The target is a TraR/DksA family transcriptional regulator from Desulfuromonadales.

Target sequence: MENTIREKLRKRLLISREDLLAEVREQVSEAAELRDEGSADVADAGLTDDLREKLHLMSERQRERIFSIDAALEKLDAGTYGLCAECEEPIDVHRLEAWPEARLCVACKQEQEQREKARRGPGQGTL

Starting minibinder sequence: SPFPLRNAPRLPYFFGYERWRNRLRWLQEELKAEPDPNSPRAELLRRYIEGTQRIMAEWLEFLRSL

Every structure and binding outcome here is computed, and none has been measured.

## Candidate 1

P12Y/E58F improves predicted affinity over the starting design. On binder helix 3, E58 forms a salt bridge with target R17, whereas F58 packs against R17 and L21, suggesting that this site accommodates a nonpolar ring. Binder position 12 has no stable contact either way, but the pose shifts, so neither change can be credited alone. This candidate becomes the template, the best design so far, on which further changes are made and judged.

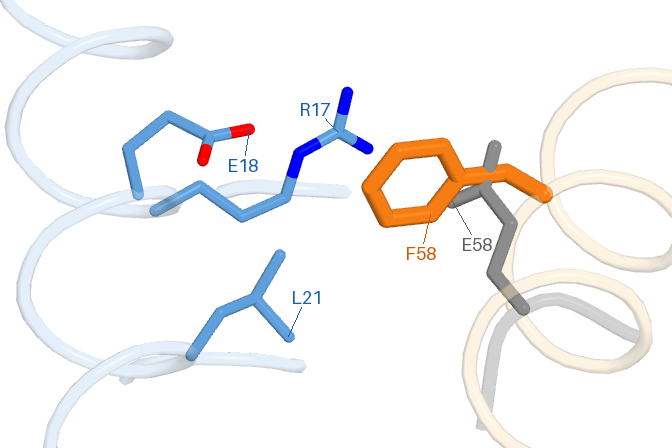
E58F beside target R17, E18 and L21, with the old side chain in gray, the new one in orange and target residues in blue. Dashes in these pictures mark polar contacts in a single prediction; the text goes by what most predictions agree on, which may be fewer bonds.

## Candidate 2

The F3L/Y48N/R54D variant is predicted to engage the target far less strongly than the template does. No reliable pose emerges. In the template, binder F3 rests on target V28, while binder Y48 lies against target E74, A78 and T80 and hydrogen bonds to T80. Asparagine offers less packing surface, and R54D turns a salt bridge with target D77 into a possible repulsion.

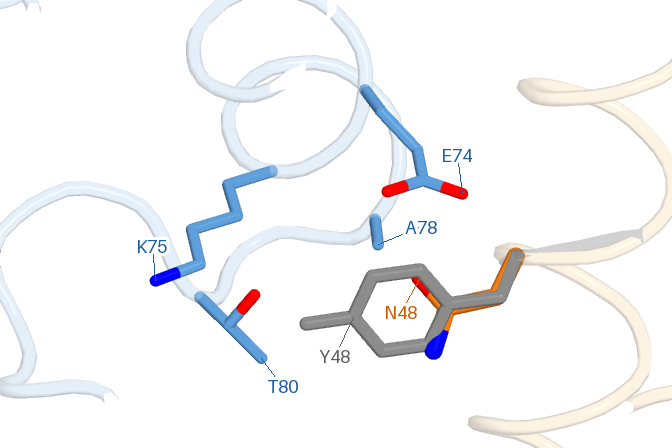
Y48N near target E74, K75, A78 and T80, with the variant overlaid on the template pose.

## Candidate 3

R6K/R10V/R23Y likely disfavors complex formation strongly. The complex cannot be modelled with confidence. Tyrosine cannot keep the salt bridge from binder R23, on helix 2, to target E74. Valine removes a like charge near target R52, but may also forfeit the packing of binder R10 on R52 and L55. Binder R6 has no persistent contact to lose.

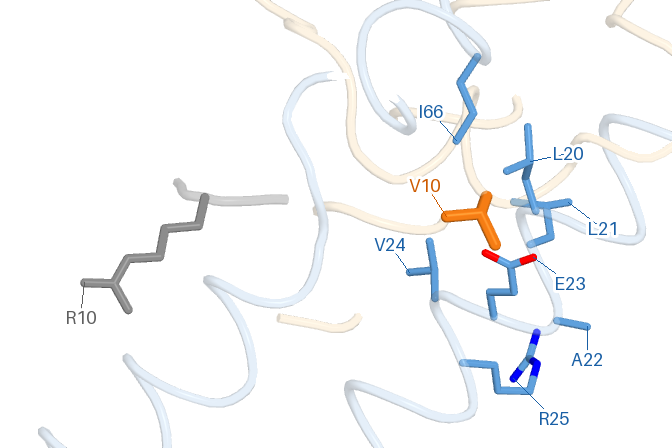
R10V near target L20 through R25 and I66, with the variant overlaid on the template pose.

## Candidate 4

Predicted affinity rises after R19Y/F62L. Binder R19 pairs with target E64 but sits close to the positive target R63. Tyrosine gives up both the attraction and the possible repulsion while still packing on target F67. Binder L62 keeps target L21 and loses V24. The pose shifts, bringing binder R23 and W26 against the target's C-terminal tail. Both changes enter the template.

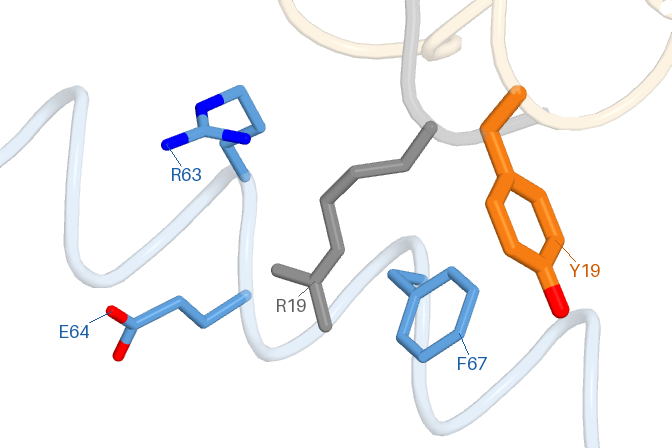
R19Y beside target R63, E64 and F67.

## Candidate 5

The L5H/Y19D/L62F variant is expected to bind much more weakly than the template. It yields no dependable pose. Aspartate replaces the ring that meets target F67 with a short, charged group, a plausible cause. Binder L5 has no stable contact in the template, and L62F restores a residue that earlier designs accommodate against target L21.

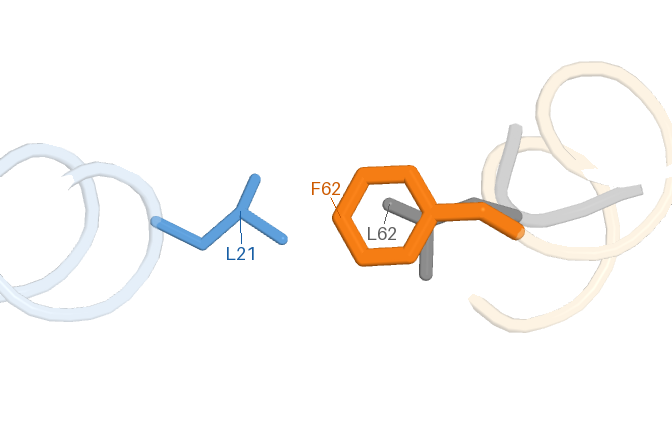
L62F near target L21, with the variant overlaid on the template pose.

## Candidate 6

Y48L/L62M likely hinders complex formation severely. Binder L48 still meets target E74 and A78 but no longer reaches T80 or L127, and it lacks a hydroxyl for the hydrogen bond to T80. Binder M62 retains target L21, which points toward position 48 as the larger cost. The shifted pose also loses the tail contacts of binder R23 and W26.

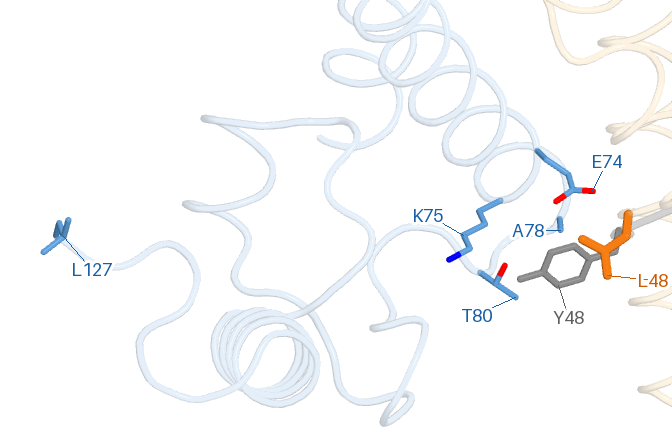
Y48L among target E74, K75, A78, T80 and L127.

## Candidate 7

Predicted affinity is essentially unchanged after L11D/F14Q/F58D. On helix 1, binder F14 packs against target V24, S59, Q62, R63 and I66, none of which Q14 holds. Binder D11 loses a marginal contact with target V24, and binder D58 only grazes target R17. As the pose shifts, binder F15 settles on target M58 and R63, and binder L63 on target L55, which may compensate. The template is retained.

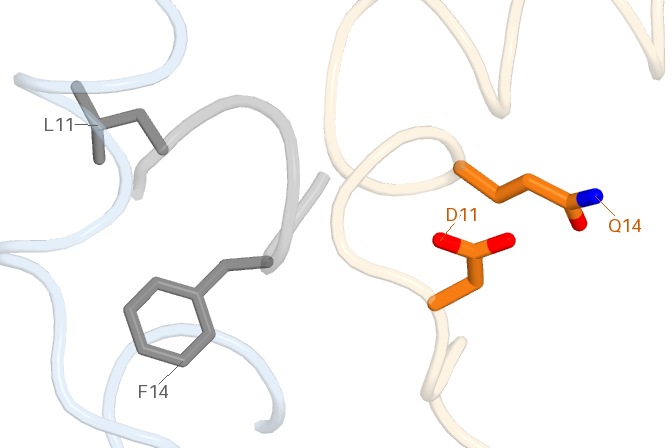
F14Q and L11D, with the old binder overlaid on the new pose and no target residue near enough to draw.

## Candidate 8

The L5I/F14A variant is predicted to bind less strongly than the template. Binder A14 trades the broad packing of phenylalanine for a contact with target L51 in a shifted pose, and position 5 remains unengaged. Candidate 7 loses the same ring without a net penalty, so its removal alone does not explain the result.

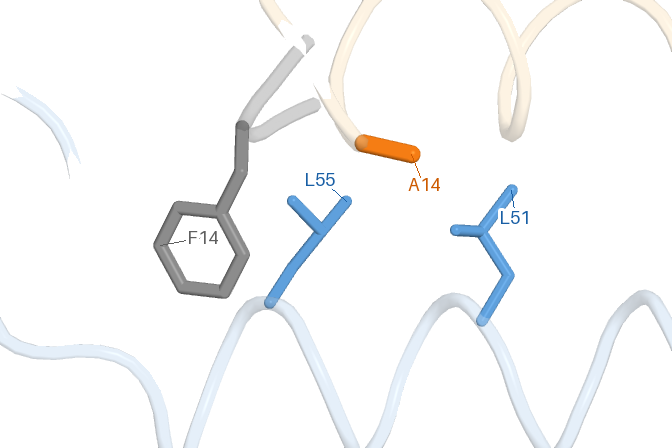
F14A near target L51 and L55, with the old binder overlaid on the new pose.

## Candidate 9

L27A/Y48V likely works strongly against complex formation. The binder adopts a different pose, in which V48 only brushes target E74 and A78 and loses T80 and L127. Valine is probably too short for this site and cannot hydrogen bond through its side chain. Binder A27 also loses the faint contacts of leucine with target E74 and L127.

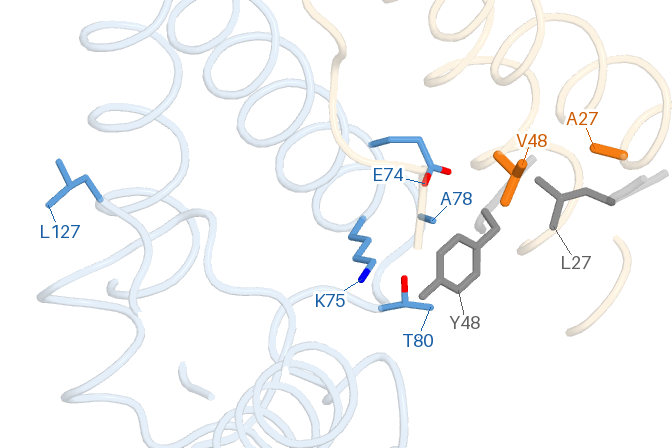
Y48V and L27A near target E74, K75, A78, T80 and L127.

## Candidate 10

Predicted affinity improves after F14Q/F15I/L62F. The binder takes a different pose, with its Q14 making no lasting contact. In the adjoining loop, binder I15 packs on target L55, where F15 had no stable partner. Binder F62 extends beyond target L21 to V24 and R25. These nonpolar contacts may underlie the gain, although no change is isolated. All three are carried into the template.

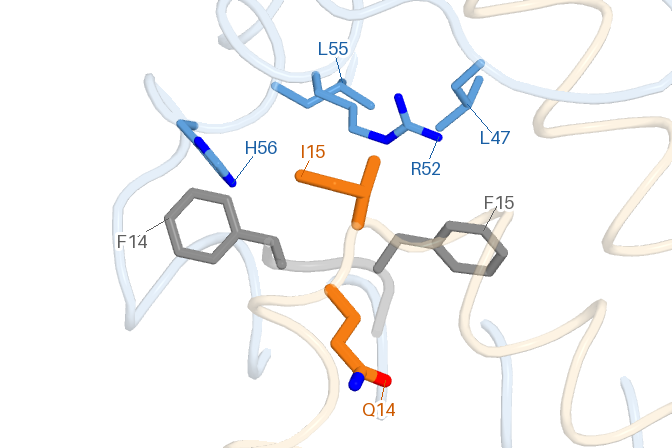
F14Q and F15I near target L47, R52, L55 and H56, with the old binder overlaid on the new pose.

## Candidate 11

The Y17K/Y19S variant is predicted to engage the target far more weakly than the template does. Binder S19 no longer reaches target F67, and binder L5 and P9 also leave that ring as the pose shifts. Binder position 17 has no steady contact in either form, but the salt bridge from binder E18 to target R52 disappears. Together with candidate 5, this suggests that position 19 needs a large side chain.

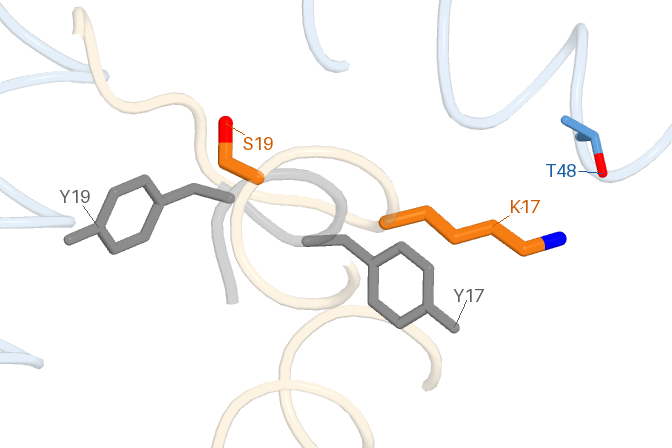
Y17K and Y19S near target T48, with the old binder overlaid on the new pose.

## Candidate 12

R23Q/Y48R likely leaves complex formation about the same. Binder Q23 loses the salt bridge to target E74, and binder R48 forms one in its place. This exchange may offset the loss of tyrosine's packing and its hydrogen bond to target T80. Binder T52 also stops hydrogen bonding to target E74. Neither change is kept.

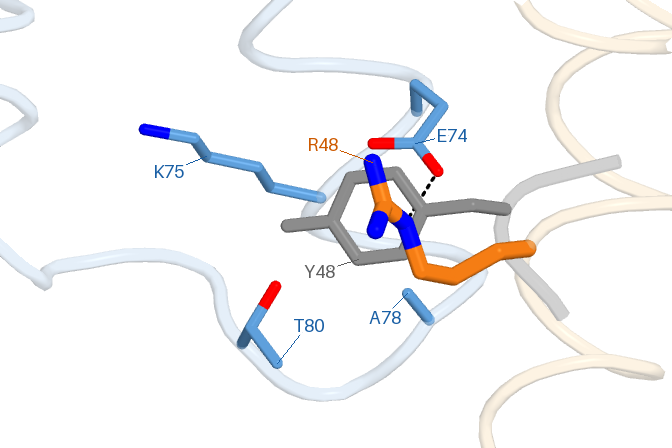
Y48R beside target E74, K75, A78 and T80.

## Candidate 13

Predicted affinity falls sharply after I15D/Y48I/T52I. Binder D15 leaves target L55, binder I48 keeps only target A78, and binder I52 cannot form threonine's hydrogen bond to target E74. Binder R23 also stops packing on E74 in the shifted pose. Nonpolar side chains probably suit this acidic site poorly, though the loss at position 15 may contribute.

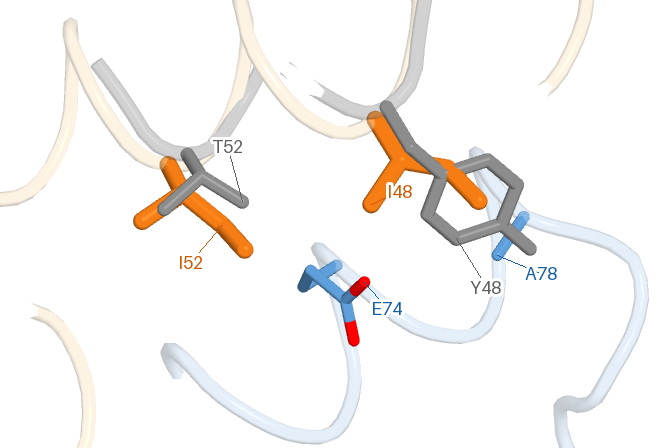
Y48I and T52I near target E74 and A78, with the old binder overlaid on the new pose.

## Candidate 14

The P2S/R64Q variant is expected to bind about as strongly as the template. Binder position 2 has no stable contact before or after, and Q64 loses only a glancing one with target V42. Binder L5 and P9 leave target F67 without an evident penalty, suggesting that those contacts are secondary. The template stays.

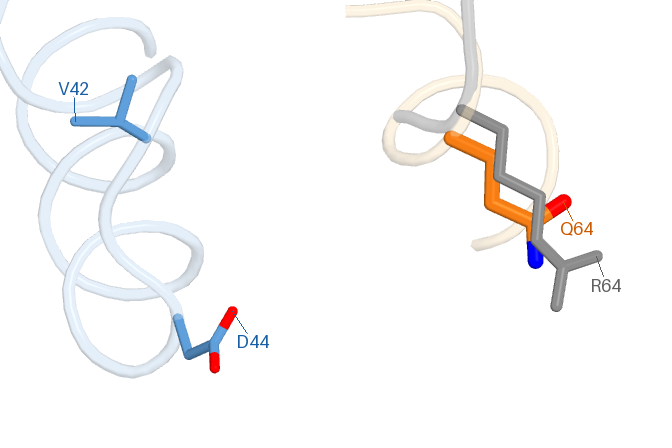
R64Q near target V42 and D44.

## Candidate 15

L5T/R54K/L66E likely disfavors complex formation by a wide margin. Binder E66 gains a salt bridge with target R25 but gives up leucine's packing on target V28 and L51 and the backbone hydrogen bond to target K54. The new charge may be a poor trade for that nonpolar contact. Binder K54 keeps the salt bridge to target D77 without arginine's packing, and binder T5 leaves target F67.

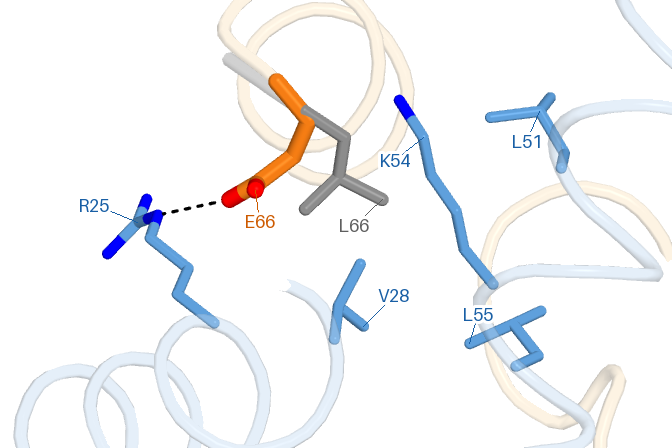
L66E among target R25, V28, L51, K54 and L55.

## Candidate 16

Predicted affinity is greatly reduced after R23A/L60M. No credible pose is found. Alanine removes the salt bridge to target E74 and, unlike in candidate 12, no new arginine is available to replace it. Binder L60 makes only slight contact with target V42, so position 23 is the more likely cause.

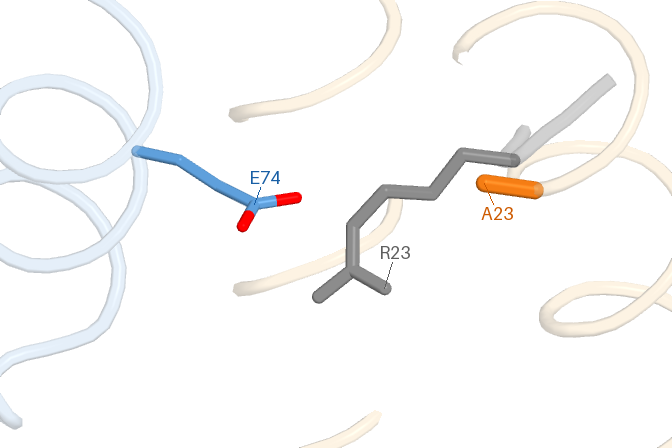
R23A near target E74, with the variant overlaid on the template pose.

## Candidate 17

The I15D/R47V variant is predicted to bind far less tightly than the template. Binder D15 still touches target L55, but places a charge against a nonpolar side chain. Binder V47 keeps its packing on target A78 and loses arginine's hydrogen bond to the A78 backbone. The pose shifts, and either change could account for the decline.

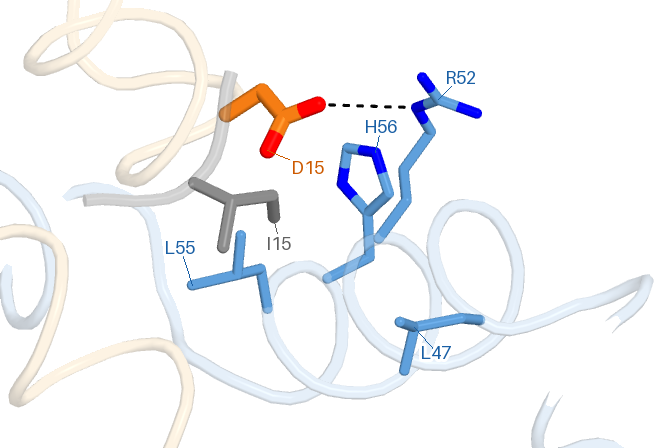
I15D near target L47, R52, L55 and H56.

## Candidate 18

I55L/L63K/S65L likely impairs complex formation greatly. The modelled pose is unreliable. In the template, binder L63 packs on target L47 and L55, a nonpolar patch probably ill suited to lysine. I55L reshapes a binder side chain that rests on target D70 and E74, while binder S65 only skims target R25. The separate effects are unresolved.

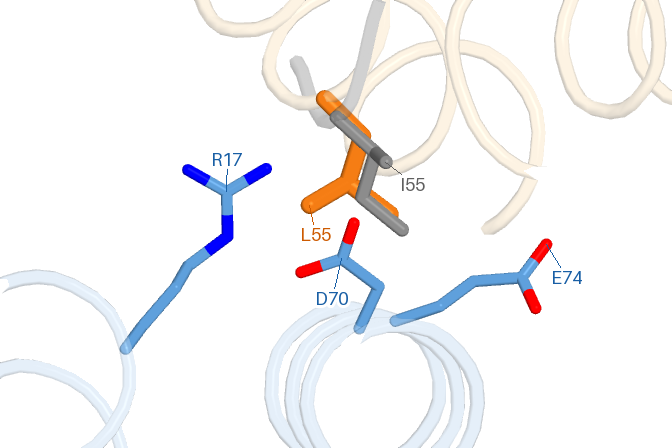
I55L near target R17, D70 and E74.

## Final design

Candidate 10 is the best design overall, with a confidently modelled interface and far stronger predicted binding than the start. It carries P12Y/F14Q/F15I/R19Y/E58F, and position 62 is phenylalanine again.

Final sequence: SPFPLRNAPRLYYQIGYEYWRNRLRWLQEELKAEPDPNSPRAELLRRYIEGTQRIMAFWLEFLRSL

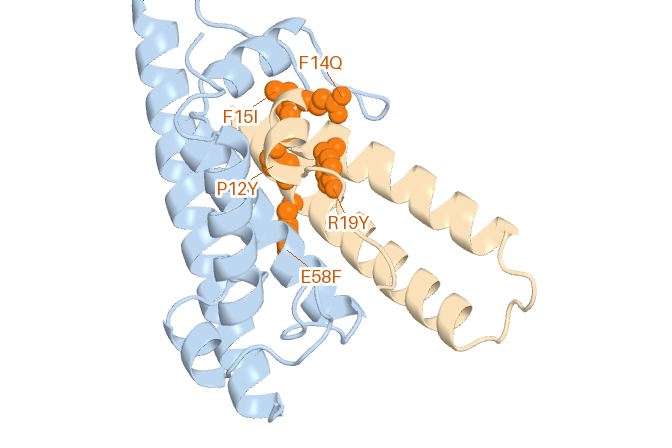
The final complex, with the target in pale blue, the binder in pale orange and side chains that differ from the start as orange spheres.

## What the predictions favor

Binder helices 2 and 3 carry most of the interface, and because changes are made in groups, the preferences at single positions are inferences. The predictions favor polar partners around target E74, D77 and T80. These are an arginine that can reach E74, normally binder R23, along with binder T52 for E74, Y48 for T80, R54 for D77 and R47 for the A78 backbone. Arginine at 48 is tolerated alongside R23Q, whereas every candidate with asparagine, leucine, valine or isoleucine there fares far worse.

Elsewhere, the predictions favor large, mostly nonpolar side chains. Binder Y19 and W20 cover target F67, and binder W59 packs on target I66 and hydrogen bonds to D70. Binder F58 meets target L14 and R17, although aspartate is tolerated there in one combination, and binder F62 spans target L21, V24 and R25. Binder I15 and L63 rest on target L55, and binder L66 on target V28 and L51. Binder positions 2 and 64 appear permissive.

The changes to avoid, according to the predictions, are small side chains at binder positions 19 and 48, charges at 15, 63 and 66, an acid facing target D77, and any that leave target E74 without a positive partner.